Substitutions in an antibody Fv modeled against dihydroneopterin triphosphate 2'-epimerase

The target is dihydroneopterin triphosphate 2'-epimerase from Gammaproteobacteria.

Target sequence: MSQPDAIIRIKNLRLRTFIGIKEEEIANRQDVVVNVAIHYPADKARDSEDINDALNYRTITKRIISHLENGRFSLLEKLTQDVLNIACEHHWVTYAEVEIDKLHALRYADSVSMTMSWRR

Starting Fv, numbered sequentially along each chain: VH: EVQLQESGPSLVKPSQTLSLTCSVTGDSVTQGQWSWIRKFPGNKLEYMGYIFAFGKTYYHPSLKSRISITRDTSKNQYYLQLNSVTTEDTATYYCARDFLDYWGQGTSVTVSS VL: DIVLTQSPATLSVTPGDSVSLSCRASQSVGRLLHWYQQKSHESPRLLIKYVSTLESGIPSRFSGSGSGTDFTLSINSVETEDFGMYFCQQSESEVSTFGGGTKLEIK

Predicted complex (target, then binder):
């Protein structure tokens, strides 16, 4: 009998990137907040307690950081899709969901966010 | 409806490069995992490799020195290139989408003088 | 390399028989084990993923079980359309591997 997937969550990863089409947005980095959920079968990792059998969330996080800090994005759709692609690349991943908040995007709101998901 | 179709030569001479195309409709090659698998005479399957987002590729260790998988997102196609072929590369070649739930119909390739 | 060993190599049965096909992994693959059918002149067809999850459209006479290194595909009451090759595949490795296959043929 198989177990449900485990879920790794990267919570409230705060990064700076270029996002938007306005002149000031092209010229200046903005704060974004990244939330990721990654589902994978963790049966082997749980049973073996061997780190090599577990999904390496540190590596995934480092790739997300590098991609955003070295990138330029016009649309939140592209930024969110790129992070989703990083999150779901590992061959063990069965489902991933990414939410990205663009802080200060609207005058009277805390943020505008985009959520995207993928299922194998 | 996702559909994959292999195309390319059916006969290649030893030491030459085998080049195959997979044309994809109903899905985008920019997302997910796009694979090449081959079936040898005798019904043995080999997972050759795949291409993923950002163009990152993953290859079977025994093929690593001779294989290249690439894509053209404007044509929604991805490609297999296998260098320095021998008669041992004679097989039916399949393209397949990520969790191997959709396969092309396969293309038979013979490597012979 | 994770080697998948399928047995028997050939299984001859009469329609109506129930059969089990074995796949054994050289090291643990957890539940990252999947089953395919390939009939003559057709492409492989995914039957079961993650040991026991039946793909949409696959008859309920197919079932899978096992974990770790020992896996079984079961066909309850074989029908004439079921004859062909059966392959297991593991996705624990970055580049996966297939078993050598079991040929299911009419006795």
């Amino acid at each position: 009998m198989s177990q449900p997937d485990a879920i790794i969550r990267i919570k409230n990863l705060r990064l700076r990137t270029f996002i938007g089409i306005k002149e000031e947005e092209i010229a200046n980095r903005q704060d974004v907040v990244v939330n990721v959920a990654i589902h994978y079968p963790a049966d082997k990792a749980r049973d073996s307690e061997d780190i090599n059998d577990a999904l390496n969330y540190r590596t995934i996080t480092k790739r997300i950081i590098s991609h955003l800090e070295n990138g330029r994005f016009s649309l939140l759709e592209k930024l969110t899709q790129d992070v989703l692609n990083i999150a779901c690349e590992h061959h063990w991943v069965t489902y991933a969901e990414v939410e990205i908040d663009k802080l200060h995007a609207l005058r009277y709101a805390d943020s505008v966010s985009m959520t995207m998901s993928w299922r194998r | 409806e996702v559909q994959l179709q292999e195309s390319g030569p059916s006969l290649v001479k030893p030491s030459q490069t085998l080049s195959l195309t997979c044309s994809v409709t109903g899905d985008s090659v920019t997302q997910g995992q796009w694979s090449w698998i081959r079936k040898f005479p005798g019904n043995k399957l080999e997972y050759m490799g795949y291409i993923f987002a950002f163009g990152k590729t993953y290859y079977h260790p025994s093929l690593k020195s001779r294989i290249s998988i690439t894509r053209d997102t404007s044509k929604n196609q991805y490609y297999l290139q296998l260098n320095s072929v021998t008669t041992e590369d004679t097989a039916t070649y399949y393209c397949a989408r990520d969790f191997l739930d959709y396969w092309g119909q396969g293309t038979s390739v013979t490597v012979s003088s | 390399d994770i080697v998948l060993t399928q047995s028997p190599a050939t299984l001859s049965v009469t329609p109506g028989d129930s059969v089990s096909l074995s796949c054994r992994a050289s090291q643990s693959v957890g539940r990252l084990l999947h089953w395919y059918q390939q009939k003559s002149h057709e492409s492989p067809r995914l039957l079961i993923k993650y040991v026991s999850t039946l793909e949409s459209g696959i008859p309920s006479r197919f079932s899978g079980s096992g974990s770790g290194t020992d896996f079984t595909l079961s066909i309850n009451s074989v029908e004439t359309e079921d004859f062909g090759m059966y392959f297991c595949q593991q996705s624990e490795s970055e580049v996966s591997t297939f078993g050598g296959g079991t040929k299911l043929e009419i006795k």

All structures and outcomes described here are predictions from a model, and none has been checked by experiment.

(1) The VL S93A variant is predicted to bind about as tightly as the starting design. This CDR-L3 residue hydrogen bonds to target H91 through its backbone, which alanine does equally well, so the serine hydroxyl appears dispensable. VL R31 loses contact with target S2, and VH K56 is no longer near target R63, with no evident net effect. The starting design is retained.

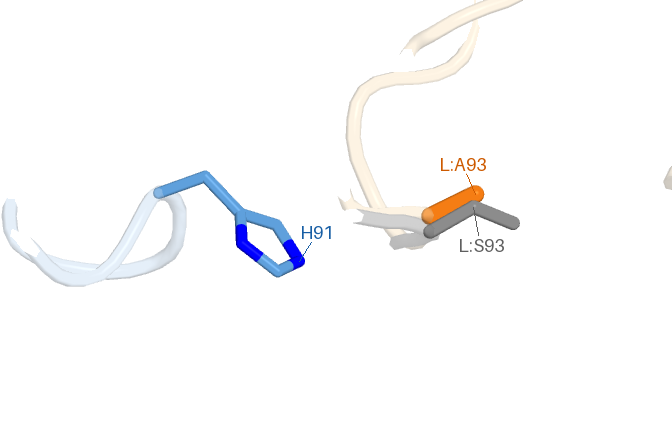
VL S93A beside target H91, with the old side chain in gray, the new one in orange and target residues in blue. The close-ups each come from a single predicted structure, whose polar contacts are dashed; the text counts only contacts that most of the models share.

(2) Per the model, VH F99Q/VL E92D probably enhances recognition of the target. In CDR-H3, glutamine lies against target R120 as phenylalanine did. In CDR-L3, the shorter aspartate keeps the salt bridge to target K44 and the backbone hydrogen bonds to target H91 and W92. It also exchanges packing against W92 for a further hydrogen bond and avoids the glutamate's proximity to target D53. Elsewhere, VH D98 gains contact with target W118, while VL S93 loses its bond to H91. Reduced repulsion between acids is a plausible benefit, but neither substitution is tested alone. Both are carried forward.

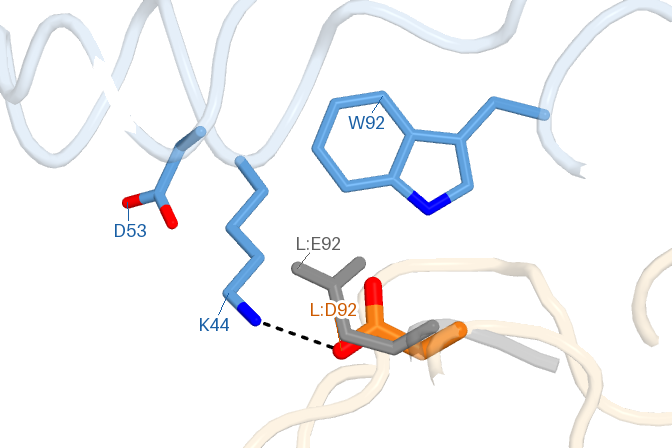
VL E92D with target K44, D53 and W92.

(3) VH Q99W/VL V51Y is expected to weaken binding relative to the best design so far. Tryptophan maintains the contact with target R120, and the CDR-L2 tyrosine reaches the target's N terminus, hydrogen bonding to the M1 backbone and touching S2. However, VH D98 loses contact with target W118, and VL R31 no longer packs against target D43. The two larger side chains may disturb existing contacts for little return, since chain ends are often mobile. Neither is kept.

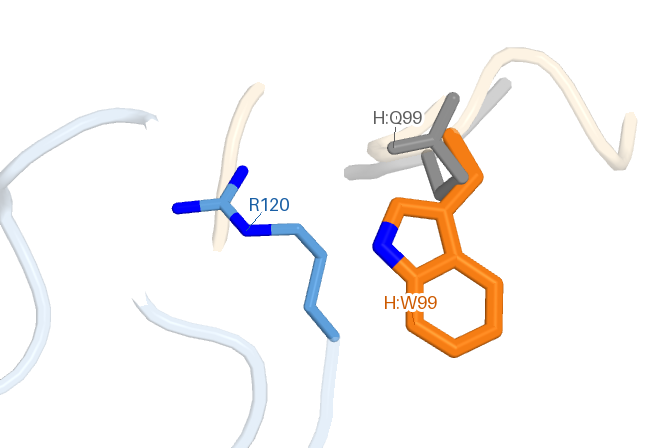
VH Q99W with target R120.

(4) When VH Y58H/VL K49D is modeled, the complex with the target is strongly destabilized. The CDR-H2 tyrosine hydrogen bonds to target E89, which the shorter histidine only grazes. The framework lysine makes marginal contact with target R120, and the aspartate makes no lasting contact despite its complementary charge. The contact between VH D98 and target W118 also disappears. The cost cannot be divided between the substitutions, and both are discarded.

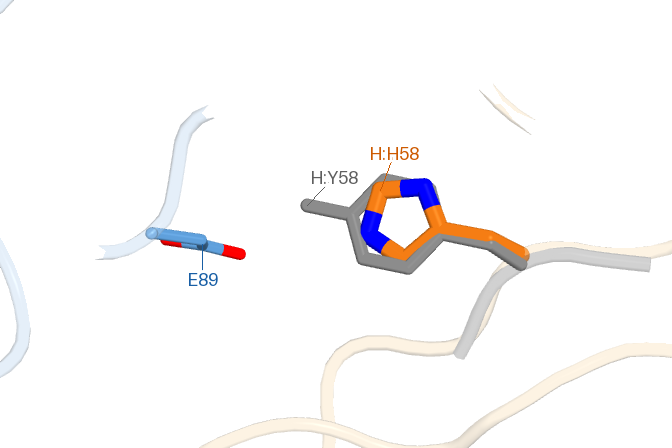
VH Y58H with target E89.

(5) The VH G32I variant is predicted to bind less tightly than the best design so far. Isoleucine in CDR-H1 rests against target W118, which glycine scarcely reaches, while VH D98 shifts from W118 to target R120. The new hydrophobic contact thus seems to displace an existing one, and the loop may also need the backbone freedom of glycine. Glycine is retained.

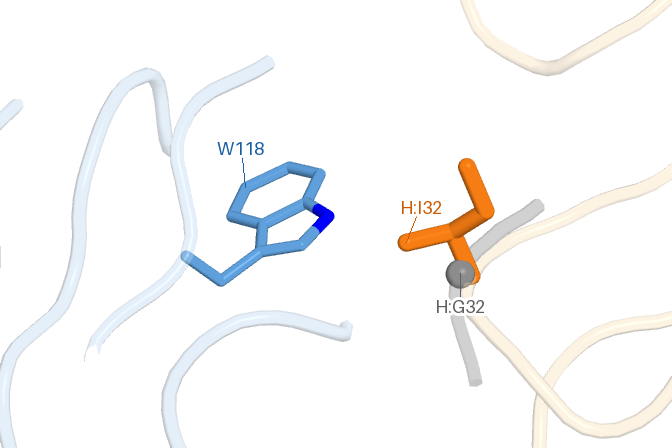
VH G32I with target W118.

(6) In the model, VH D98W probably impairs recognition of the target. Both the old and the new CDR-H3 side chain lie against target W118, so the contacts do not explain the decline. A small acid may suit the neighborhood of target R119 and R120 better than a bulky aromatic ring. Aspartate stays.

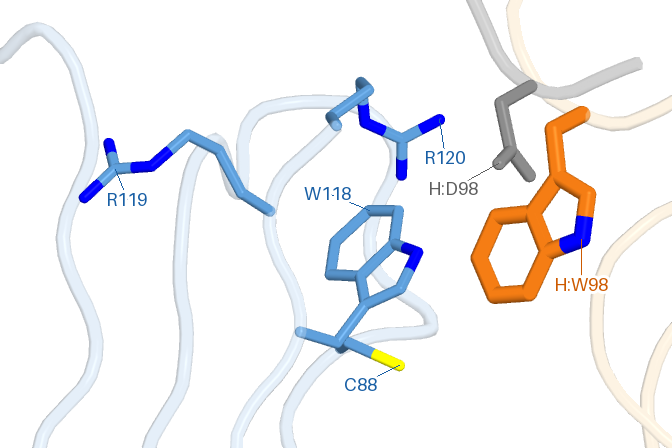
VH D98W with target C88, W118, R119 and R120.

(7) VL D92L greatly weakens predicted binding. Leucine preserves the backbone hydrogen bonds to target H91 and W92 and sits against target K44 and W92. It cannot form the salt bridge to K44 or the side-chain hydrogen bond to W92, and VH D98 also loses contact with target W118. This single substitution suggests that nonpolar packing is a poor replacement for the carboxylate at this CDR-L3 position. It is not adopted.

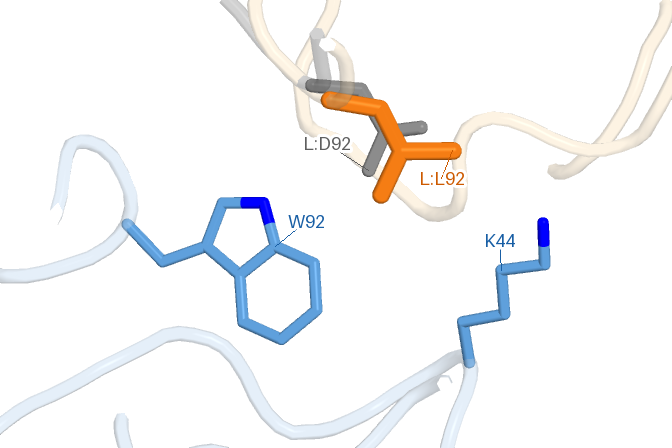
VL D92L with target K44 and W92.

(8) Modeling VH Y58D/VL R31K gives a much less stable complex. Aspartate loses the tyrosine's hydrogen bond to target E89 and brings negative charge toward that acidic site, where VH K56 also loses its salt bridge. In CDR-L1, lysine keeps the hydrogen bond to the target Q3 backbone and the salt bridge to target D5, but loses the salt bridge to target D43 and the contact with S2. Arginine's broad guanidinium group is probably better able to span both acids. The contact of VH D98 with target W118 is lost as well. Either substitution could be responsible, and neither is kept.

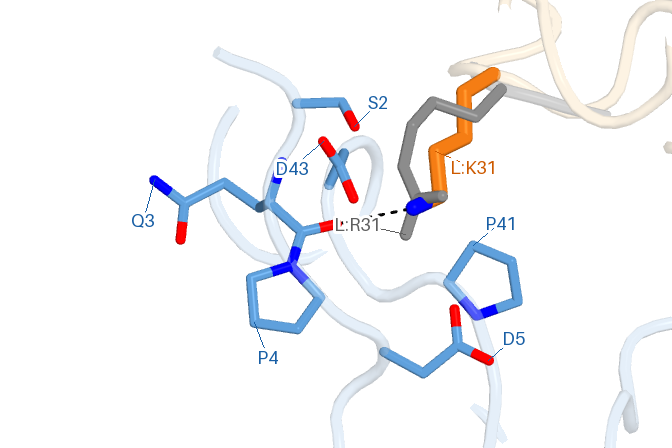
VL R31K with target S2, Q3, P4, D5, P41 and D43.

(9) The VH G32R/VL S91R variant is computed to bind less tightly than the best design so far. VH R32 only brushes target R119. In CDR-L3, R91 gives up the serine's slight contacts with target H91 and W92 and brings its charge near target R120. VH Q99 gains a hydrogen bond to the R120 backbone, but VH D98 leaves target W118. Repulsion from the target's basic C terminus is a likely contributor, and the pair is dropped.

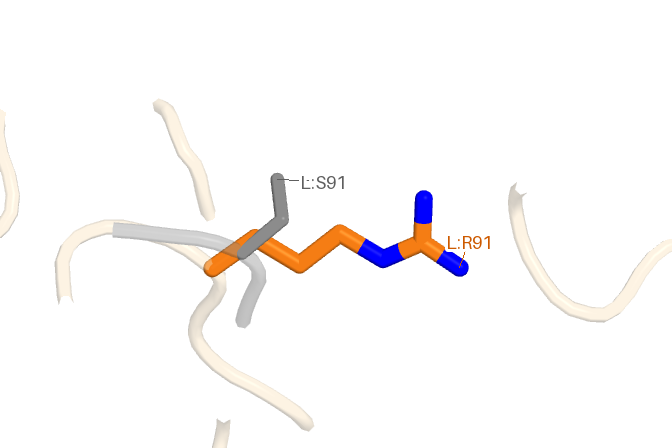
VL S91R, with no target residue close enough to be drawn.

(10) According to the model, VH F52Y probably impairs recognition severely. The CDR-H2 phenylalanine lies against target C88 and E89. Tyrosine instead hydrogen bonds to the backbone of target C88, H90 and V93 and contacts target W118, and the whole Fv shifts. CDR-H1 gains hydrogen bonds to the target R119 backbone, but VH A53 leaves target N85, and VH F54 leaves target H67 and D82. Accommodating the hydroxyl apparently pulls CDR-H2 out of its fit against the helical surface, which the new bonds do not offset. Phenylalanine is retained.

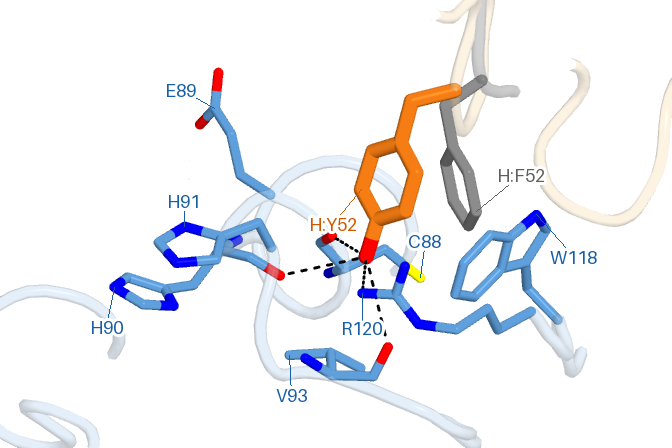
VH F52Y, with the old binder laid onto the new pose, among target C88, E89, H90, H91, V93, W118 and R120.

(11) VH F54T improves predicted binding. The CDR-H2 phenylalanine spreads across target H67, D82, N85 and I86. Threonine keeps N85 and I86, gives up the other two, and both touches and hydrogen bonds to target E89. VH T30 gains a backbone hydrogen bond to N85, VH F52 gains contact with N85, and VH Y58 gains packing against E89, although VH K56 loses its salt bridge. A small hydroxyl-bearing residue seems to let the loops settle more closely on this largely polar helix. The substitution joins the best design so far.

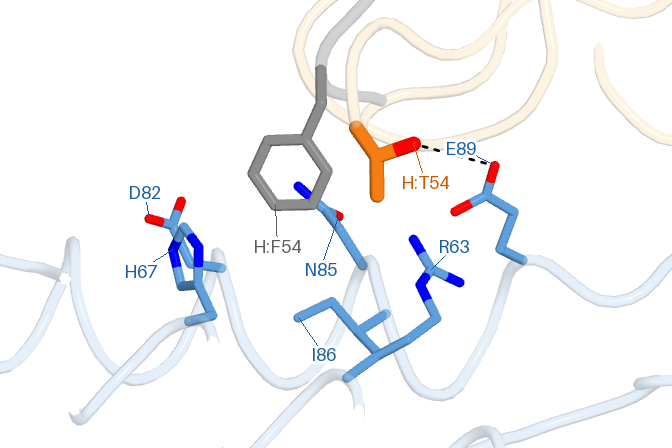
VH F54T with target R63, H67, D82, N85, I86 and E89.

(12) When VH T54V/VL L32G is modeled, the complex is markedly destabilized. Valine resembles threonine in shape but lacks the hydroxyl, and it loses target E89 and I86, keeping only N85. Glycine in CDR-L1 removes the leucine's packing against target P41 and W92, and VL Y50 also loses contact with P41. A polar contact and a hydrophobic one are removed together, so their separate costs are unknown. Neither substitution is kept.

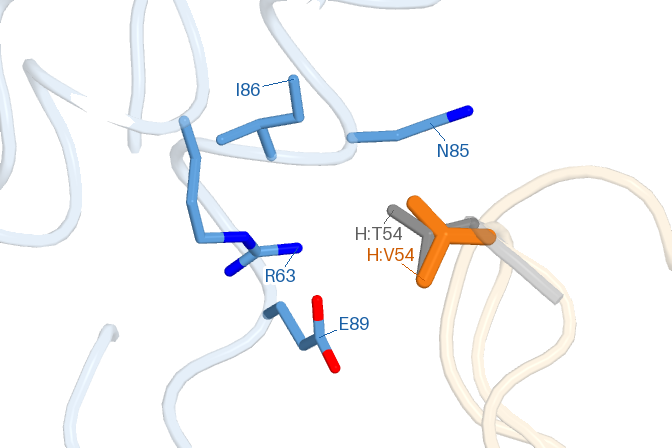
VH T54V with target R63, N85, I86 and E89.

(13) The VH V29I variant is predicted to bind about as tightly as the best design so far. Neither side chain at this CDR-H1 position makes persistent contact with the target, which is consistent with a conservative exchange being tolerated. Valine stays.

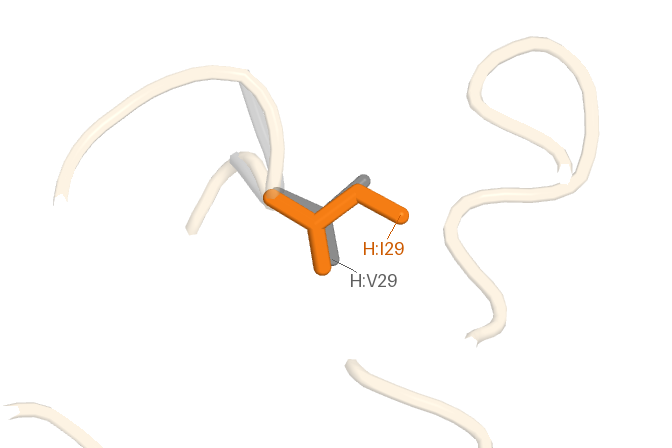
VH V29I, with no target residue near enough to be shown.

(14) Per the model, VH F52I/T54F probably impairs recognition of the target. Isoleucine keeps target E89 but loses the ring's contacts with target N85 and C88. The restored VH F54 again reaches target H67 and D82 but has no hydrogen bond to E89. VH T30 loses its bond to N85 and VH Y58 disengages from E89, while VL S93 regains its bond to target H91. The result agrees with the preference for threonine in variant 11, so the effect of isoleucine itself remains uncertain. The pair is discarded.

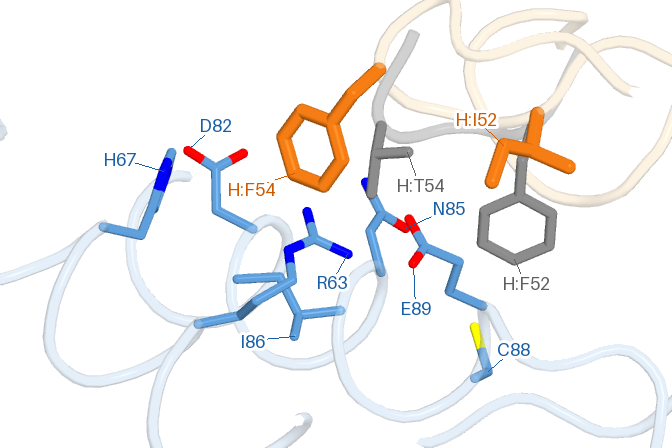
VH F52I/T54F with target R63, H67, D82, N85, I86, C88 and E89.

(15) VH Y58A/VL L32F is expected to improve binding. Alanine gives up both the hydrogen bond and the packing with target E89, and VH Q31 loses its interactions with target Q81. The CDR-L1 phenylalanine contacts target P41 and W92, as leucine did. An aromatic face may fit the proline and indole rings better, although the contacts alone do not account for the gain and neither substitution is isolated. VH Y58 is evidently dispensable here, perhaps because VH T54 now bonds to E89, so its loss need not explain variants 4 and 8. Both substitutions are carried forward.

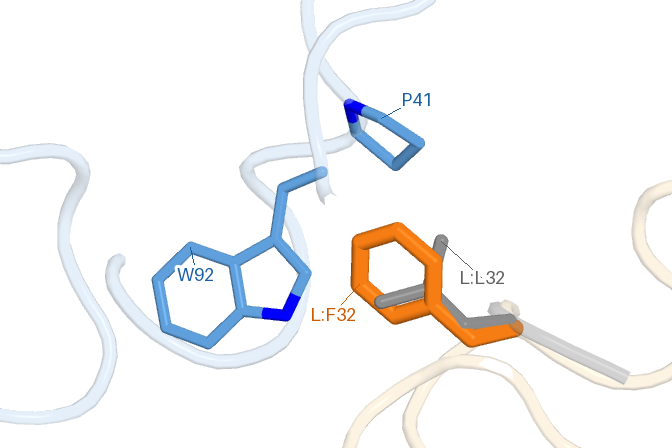
VL L32F with target P41 and W92.

(16) When VH Q31S/VL E94H is modeled, the complex is destabilized. The CDR-H1 position is peripheral in both forms, with glutamine skimming target Q81 and N85 and serine skimming target N85 and W118. In CDR-L3, glutamate lies against target H91 and hydrogen bonds to it through its backbone, whereas histidine retains only a glancing contact. VL S93 regains a bond to H91, but the weakened contact at VL position 94 is a plausible, unproven cause of the decline. Neither substitution is kept.

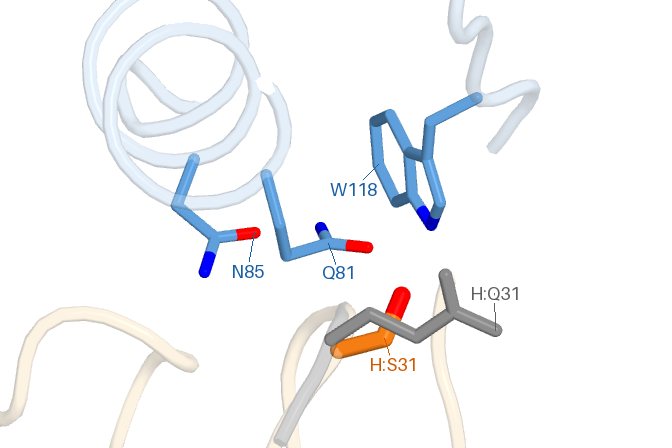
VH Q31S with target Q81, N85 and W118.

The best design overall is variant 15, which carries VH F54T/Y58A/F99Q and VL L32F/E92D. It is predicted to bind far better than the starting design, and its interface is modeled with confidence.

Final sequence: VH: EVQLQESGPSLVKPSQTLSLTCSVTGDSVTQGQWSWIRKFPGNKLEYMGYIFATGKTAYHPSLKSRISITRDTSKNQYYLQLNSVTTEDTATYYCARDQLDYWGQGTSVTVSS VL: DIVLTQSPATLSVTPGDSVSLSCRASQSVGRFLHWYQQKSHESPRLLIKYVSTLESGIPSRFSGSGSGTDFTLSINSVETEDFGMYFCQQSDSEVSTFGGGTKLEIK

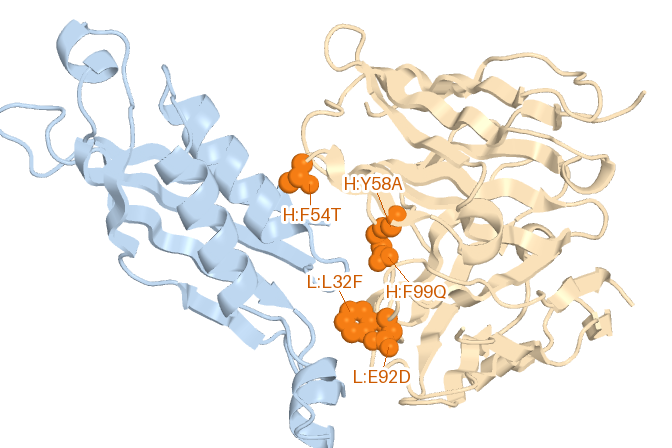
The whole final complex, with the target in pale blue, the binder in pale orange and side chains that differ from the start as orange spheres.

On the target helix bearing N85, I86, C88 and E89, the predictions favor phenylalanine at VH 52 and a small hydrogen-bonding residue, threonine, at VH 54. VH T30, A53 and K56 complete this patch, and VH 58 can be alanine in the final context. Near target W118 and R120, they favor glycine at VH 32, aspartate at VH 98 and glutamine at VH 99, alongside the hydrogen bond from VH Q33.

For the light chain, the predictions favor a short acid at VL 92 to engage target K44 and W92, and glutamate at VL 94 beside target H91. They also favor arginine at VL 31 to bridge target D5 and D43, and a large hydrophobic residue at VL 32, phenylalanine in the best design, against target P41 and W92. The preferences at VH 99 and VL 31, 32 and 94, and for aspartate over glutamate at VL 92, rest on paired substitutions and are less certain.

The predictions disfavor a hydroxyl on the VH 52 ring, added bulk beside target W118, a nonpolar residue at VL 92 and, more tentatively, new positive charge near target R119 and R120. Added contacts do not by themselves improve modeled binding when they displace those that already position the loops.